Engineer: How does a binder grip a β-sheet surface where hydrophobic side chains sit among threonines, charges and backbone groups that water already satisfies? The target is a fibronectin type-III domain of mouse ephrin type-A receptor 8, and the design is a 79-residue helical minibinder.

Target sequence: APSQVVVIRQERAGQTSVSLLWQEPEQPNGIILEYEIKYYEKDKEMQSYSTLKAVTTRATVSGLKPGTRYVFQVRARTSAGCGRFSQAMEVETGKP

Starting binder: HHQLEREVEEEEEAKLNQIFRNYPGADSPEIRRRGRRYLREIIRRIYARQARGEPESEEDARAYLEAVRAFEEEVRRHQ

The predicted pose of the binder on its target:
Amino acid sequence: APSQVVVIRQERAGQTSVSLLWQEPEQPNGIILEYEIKYYEKDKEMQSYSTLKAVTTRATVSGLKPGTRYVFQVRARTSAGCGRFSQAMEVETGKP
Amino acid sequence: HHQLEREVEEEEEAKLNQIFRNYPGADSPEIRRRGRRYLREIIRRIYARQARGEPESEEDARAYLEAVRAFEEEVRRHQ
Repeated sequence: APSQVVVIRQERAGQTSVSLLWQEPEQPNGIILEYEIKYYEKDKEMQSYSTLKAVTTRATVSGLKPGTRYVFQVRARTSAGCGRFSQAMEVETGKP
Repeated sequence: HHQLEREVEEEEEAKLNQIFRNYPGADSPEIRRRGRRYLREIIRRIYARQARGEPESEEDARAYLEAVRAFEEEVRRHQ
């Protein structure tokens, strides 16, 4: 399985979207097939979270509430399995 | 040069480096150039959609994975 994604950054935060950038795991342990982005409103992970898949190391998450703090985590998948989700990164969307 | 093209080149080089990690004997400028032909346009399409705020296309994602697999096969045959 790939090692944990360590470096995740926001590139941009709009009122209803967040653009993310990360780096490949230091040890991919195979060819990375996709990344999974997990996101949810802060303190509401157990109530609801969403996922988004990406085949590259960048993604824009849309359909977010304005003025709202979200948590993002990313993990990589190879044919050998999934790595652990990255440490959480918090981003607040712009106010209306 | 535009920011989109730089991002495409960065993703492309990262994927090539990942592939050649398994096949270091095949890593050469010519074979990297072939890899760029497999990958660059698909990555550009994915990133262009992202810049427009559109959801990632399942067709583009599938095409990307197919291109990666095809290029890896070519690399393996050259080692």

Analyst: It has to cover the greasy parts while replacing the hydrogen bonds that buried polar groups lose. Every structure and outcome here is computed, not measured in an assay.

Engineer: The starting binder is the current lead. Evaluate its mutation K15→W: better, worse or equivalent?

Analyst: Predicted to be far worse. Binder K15 hydrogen-bonds to the backbone of target I32, and with tryptophan no reliable binding arrangement emerges. A rigid ring probably cannot stand in for that flexible amine.

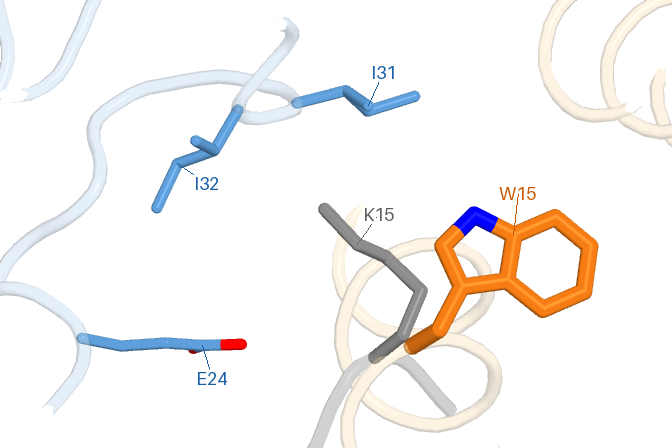
K15→W near target E24, I31 and I32, with the old side chain gray, the new one orange and target residues blue. Dashes in these pictures mark polar contacts in a single prediction; the text goes by what most predictions agree on, which may be fewer bonds.

Engineer: Compare E56→R with the current lead: which binds more tightly?

Analyst: The current lead, by a wide predicted margin. Binder E56, in a loop, only grazes target K53, A54 and V55, yet arginine leaves the binder's placement uncertain. Its bulk, or its positive charge near target K53, may be responsible.

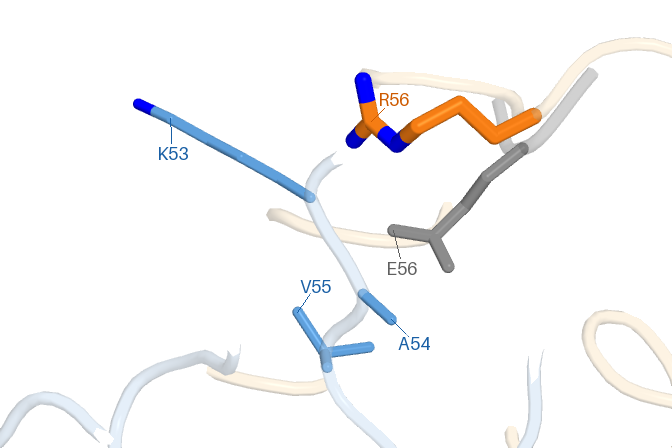
E56→R laid onto the earlier design's pose, beside target K53, A54 and V55.

Engineer: Could E56→Q boost affinity instead?

Analyst: No, predicted binding stays level. The glutamine rests against target A54 and V55 and bonds to the V55 backbone, but binder K15 and Q18 lose their bonds to target I32, among other shifts. The negative charge seems dispensable, though the current lead keeps E56.

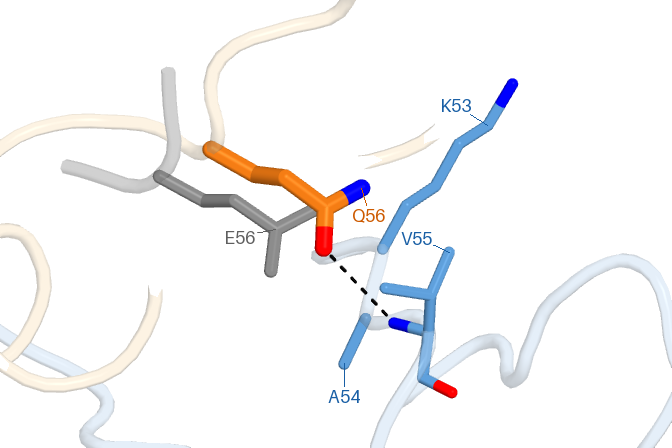
E56→Q beside target K53, A54 and V55.

Engineer: Is R69→L a favourable mutation?

Analyst: Neutral, as modelled. Either side chain at this helix 3 position merely brushes target L33, so leucine probably buries too little to matter. It is not kept.

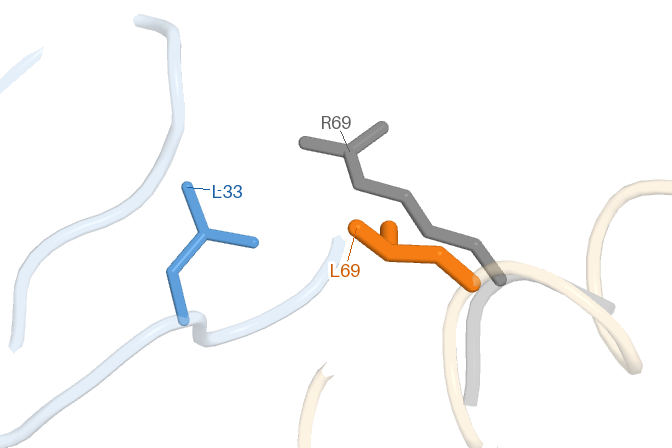
R69→L near target L33.

Engineer: How does I46→R rate: better, worse or equivalent?

Analyst: Far worse, by prediction. Binder I46, on helix 2, lies just within reach of target V55, and the variant has no dependable docked position. A long, charged side chain may fit poorly beside that hydrophobic valine.

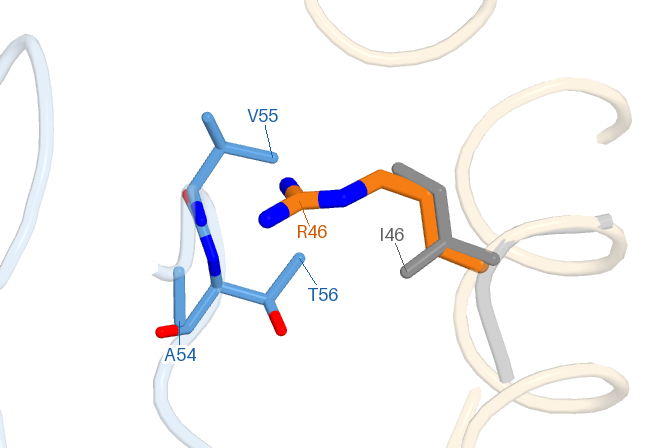
I46→R laid onto the earlier design's pose, with target A54, V55 and T56.

Engineer: Which binds more tightly, K15→M or the current lead?

Analyst: The current lead is predicted to. Methionine resembles lysine in shape but cannot donate the hydrogen bond to the target I32 backbone, and the complex becomes uncertain. Together with the tryptophan result, this suggests that the amine matters.

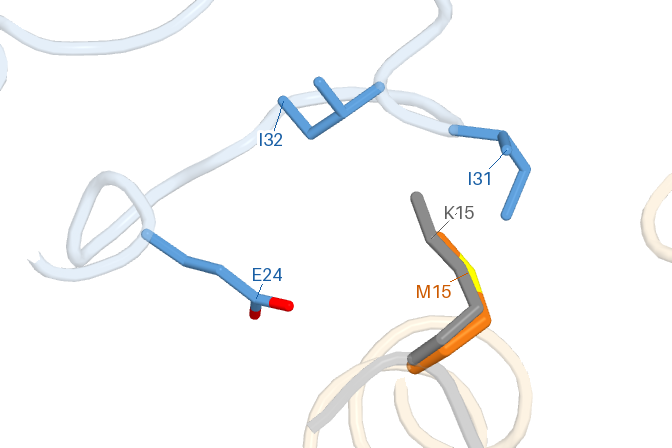
K15→M near target E24, I31 and I32.

Engineer: Could L65→Y together with R69→K strengthen binding?

Analyst: No, the pair is expected to weaken it. On helix 3, binder L65 nestles against target L33 and V55, while R69 skims L33. The variant gives no trustworthy pose. Tyrosine may crowd that hydrophobic patch, but this round cannot separate the mutations.

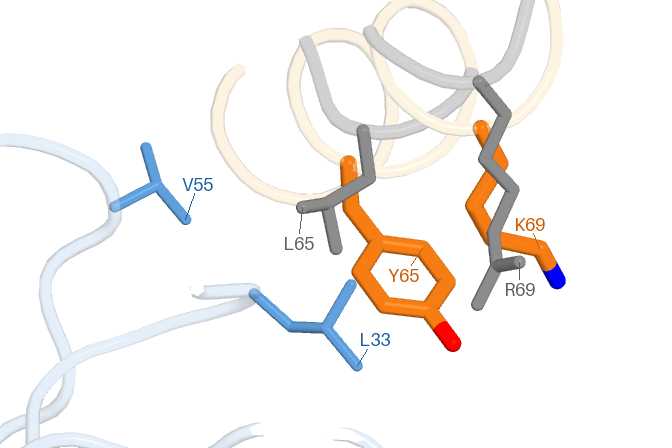
L65→Y and R69→K with target L33 and V55.

Engineer: Would A61→Q be favourable?

Analyst: Yes, the predicted gain is large. Binder A61, on helix 3, sits against target V55. Glutamine keeps that contact and also hydrogen-bonds to the backbone of target K53, while binder E56 gains a bond to the target V55 backbone. The longer side chain probably satisfies a backbone group that alanine cannot. This becomes the current lead.

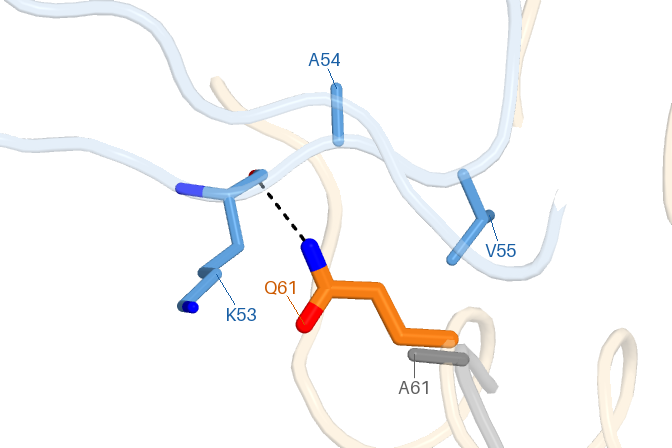
A61→Q beside target K53, A54 and V55.

Engineer: Evaluate I46→M on that background.

Analyst: A far worse binder, as modelled. Binder I46 now leans on target T56. Methionine touches both V55 and T56, while binder Q50 loses its bond to target T60. These small changes do not explain so large a drop.

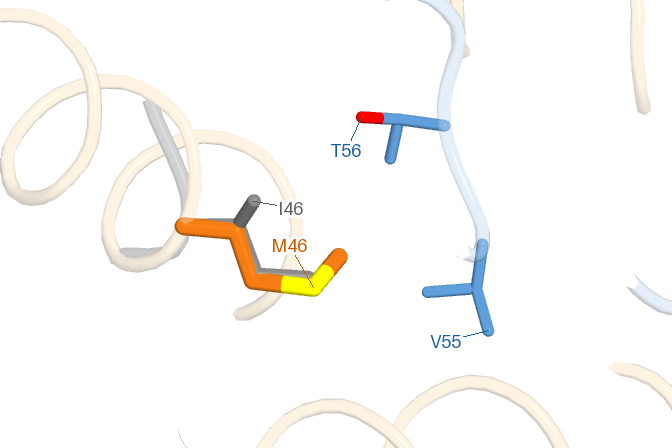
I46→M with target V55 and T56.

Engineer: Compare Y47→T with the current lead: which holds the target better?

Analyst: The prediction prefers the current lead. Binder Y47, on helix 2, lies against target T56 and R58, whereas threonine scarcely reaches T56. Contacts rearrange elsewhere, and binder E7 loses its salt bridge to target R58. The ring probably fills space that a short side chain leaves open.

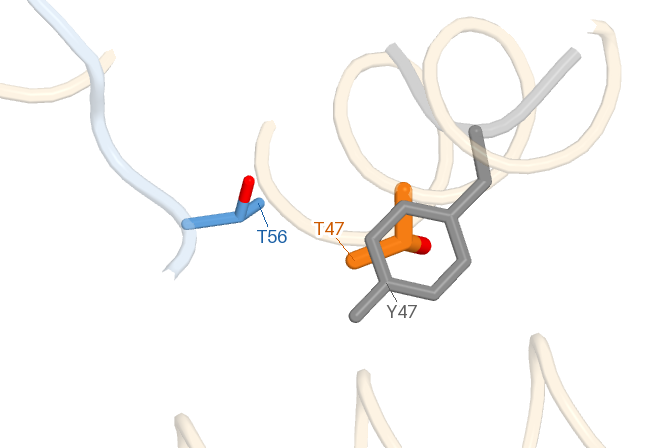
Y47→T near target T56, with the old binder laid onto the new pose.

Engineer: Could G53→N with E54→Q raise affinity?

Analyst: No, computed binding is about the same. Binder G53 grazes target R12 and T60, and asparagine adds only glancing contact with nearby serines. Binder position 54 loses its faint contact with target T60. These loop side chains seem peripheral, and neither mutation is kept.

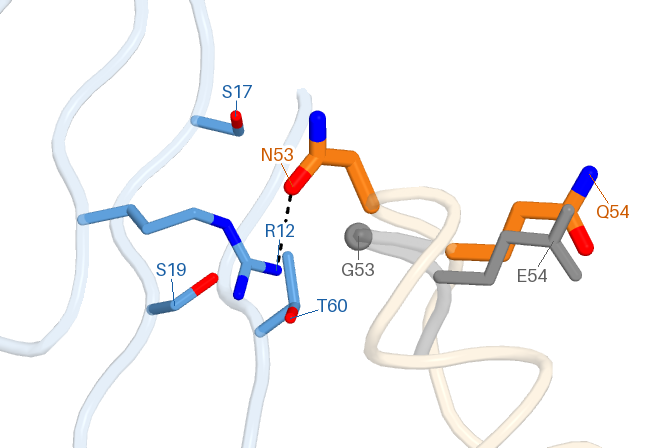
G53→N and E54→Q near target R12, S17, S19 and T60.

Engineer: Is E72→L favourable for binding?

Analyst: Neither favourable nor harmful in the prediction, so E72 stays. Both side chains reach from helix 3 to target I31. Glutamate's methylene groups may already supply the packing that leucine offers.

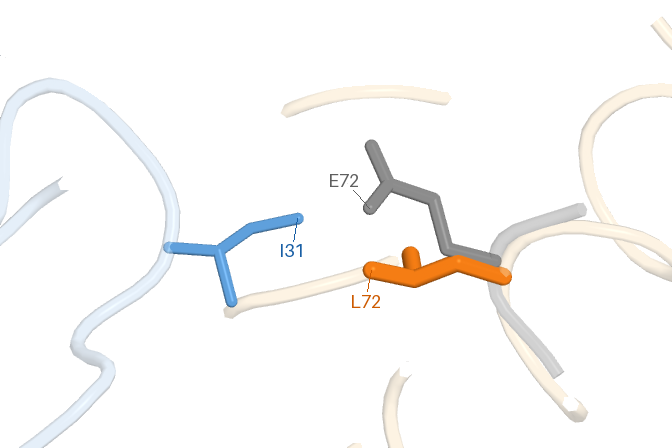
E72→L beside target I31.

Engineer: Is Q61→E better, worse or equivalent?

Analyst: Predicted to be much worse. Glutamate still touches target V55 but loses the bond to the target K53 backbone, and binder E56 changes partners. Glutamine's amide can donate a hydrogen bond to a carbonyl, whereas the similarly sized carboxylate cannot. That would also explain glutamine's advantage over alanine.

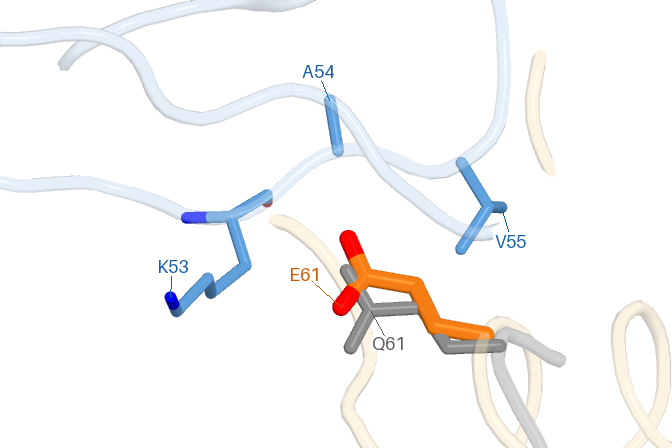
Q61→E beside target K53, A54 and V55.

Engineer: Between Q18→N and the current lead, which binds more tightly?

Analyst: Neither; they are modelled as equivalent. Binder Q18, on helix 1, contacts target P28, I31 and I32 and bonds to E24 and the I32 backbone. The shorter asparagine retains only the E24 bond. The binder shifts, however, and new contacts, including a salt bridge from its K15 to target E24, may compensate. Q18 stays.

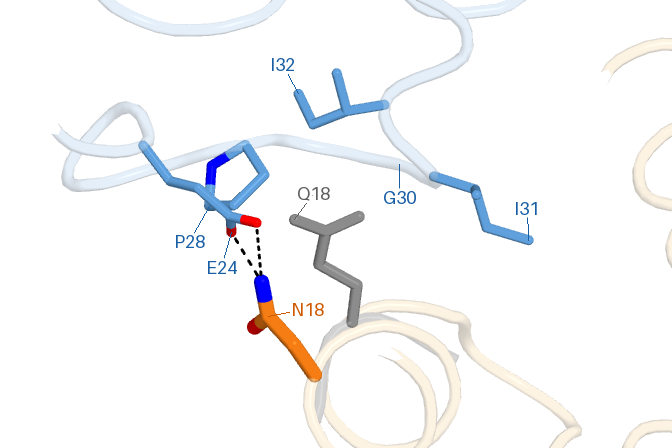
Q18→N with target E24, P28, G30, I31 and I32.

Engineer: Could N22→Q boost binding?

Analyst: Yes, it is predicted to. Binder N22, on helix 1, hardly reaches target I31, while glutamine settles against it. The extra methylene plausibly closes the gap to this target loop. Q22 joins Q61 in the current lead.

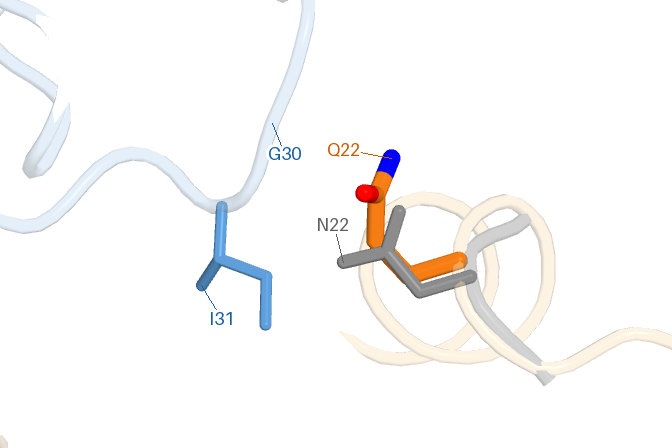
N22→Q near target G30 and I31.

Engineer: Evaluate E72→T: better, worse or equivalent?

Analyst: Equivalent by prediction, and not kept. Threonine meets target I31 as glutamate and leucine do, so this contact appears tolerant of quite different chemistry.

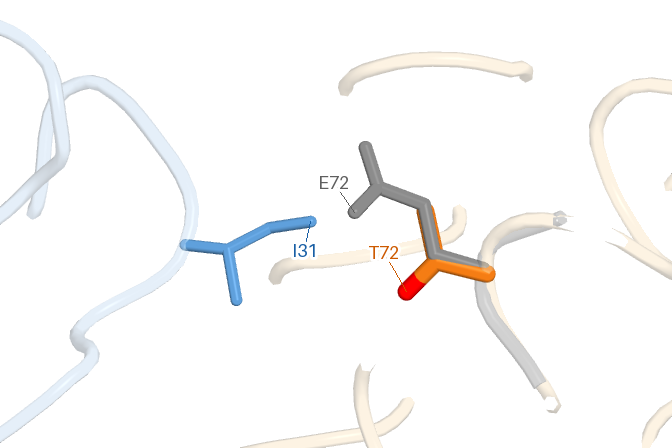
E72→T beside target I31.

Engineer: Which is the tighter binder, Q50→E or the current lead?

Analyst: Their computed binding is similar. Binder Q50, on helix 2, lies against target R58 and A59 and hydrogen-bonds to A59 and T60. Glutamate adds salt bridges to target R12 and R58, but approaches the like charge of target E11, and binder E56 loses its bonds to target T56. Gains and costs may cancel, and the current lead is unchanged.

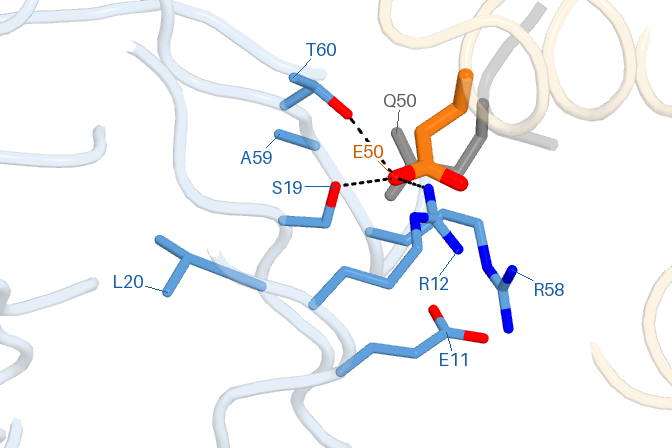
Q50→E among target E11, R12, S19, L20, R58, A59 and T60.

Engineer: Is A51→Y with V68→W a favourable change?

Analyst: No, it is predicted to be strongly unfavourable. Binder position 51 only skims target R12 either way. Tryptophan presses on target I31, which valine scarcely reaches, but binder K15 trades its bond to the target I32 backbone for one to V55, and binder E11 and Q18 lose some packing. Added bulk may displace helix 1, though neither mutation can be blamed alone.

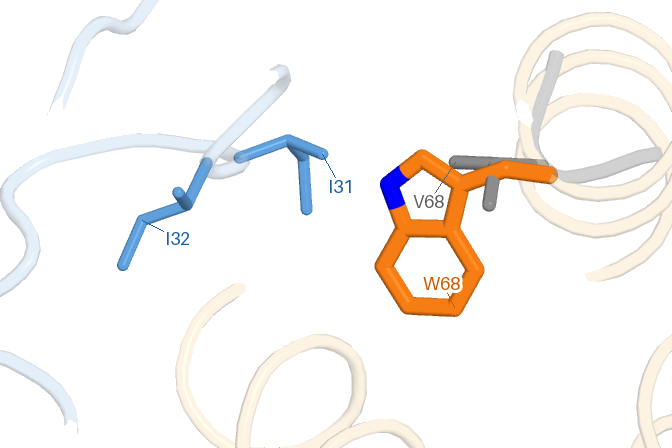
V68→W near target I31 and I32.

Engineer: Evaluate Q50→V together with E56→Q.

Analyst: A better binder, as predicted, and both are carried forward. Valine gives up the bonds to target A59 and T60, but still sits against R58 and A59, and its backbone still bonds to R12. Binder Q56 adds a bond to the target R58 backbone, and binder Y47 gains bonds to target T56 and the T57 backbone. The smaller valine may let its neighbours settle closer. E56→Q alone is neutral on the starting design and Q50→V is never isolated, so the credit stays with the pair.

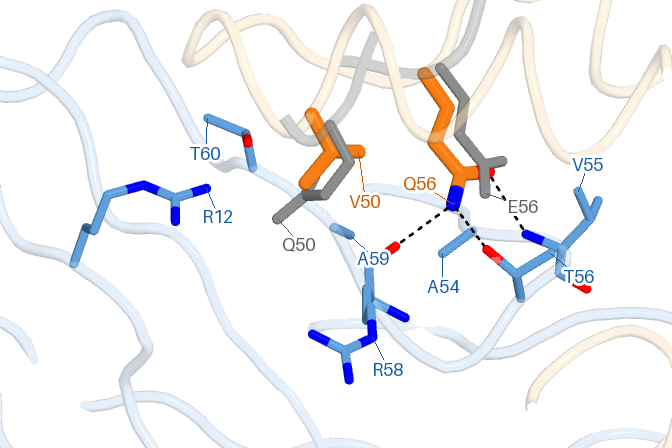
Q50→V and E56→Q with target R12, A54, V55, T56, R58, A59 and T60.

Engineer: Which design is best overall?

Analyst: The one carrying N22→Q, Q50→V, E56→Q and A61→Q. It is predicted to bind far better than the start, with a confidently modelled interface.

Final sequence: HHQLEREVEEEEEAKLNQIFRQYPGADSPEIRRRGRRYLREIIRRIYARVARGEPQSEEDQRAYLEAVRAFEEEVRRHQ

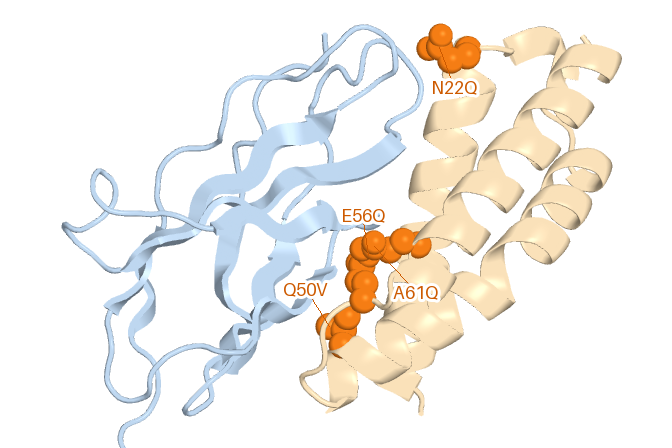
The whole final complex, with the target pale blue, the binder pale orange and side chains that differ from the start as orange spheres.

Engineer: What does this target want from a binder?

Analyst: The predictions favour hydrogen-bond donors that reach the target's backbone, with well-fitted packing around them. Binder Q61, facing target K53, and binder K15, facing target I32, are the clearest cases. They also favour isoleucine at binder position 46, tyrosine at 47 against target T56 and R58, glutamine at 22 beside target G30 and I31, and valine at 50 paired with glutamine at 56.

Binder Y64 and L65 cover target V55, binder E7 pairs with target R58, and binder E11 bonds to target T57, although no round tests these alone. Binder positions 18, 53, 54, 69 and 72 tolerate some change without predicted gain.

In the binder, the predictions argue against losing the donor at 15 or 61, arginine at 46 or 56, methionine at 46, shrinking 47, and the paired mutations that bring aromatic bulk to 65 or to 51 and 68.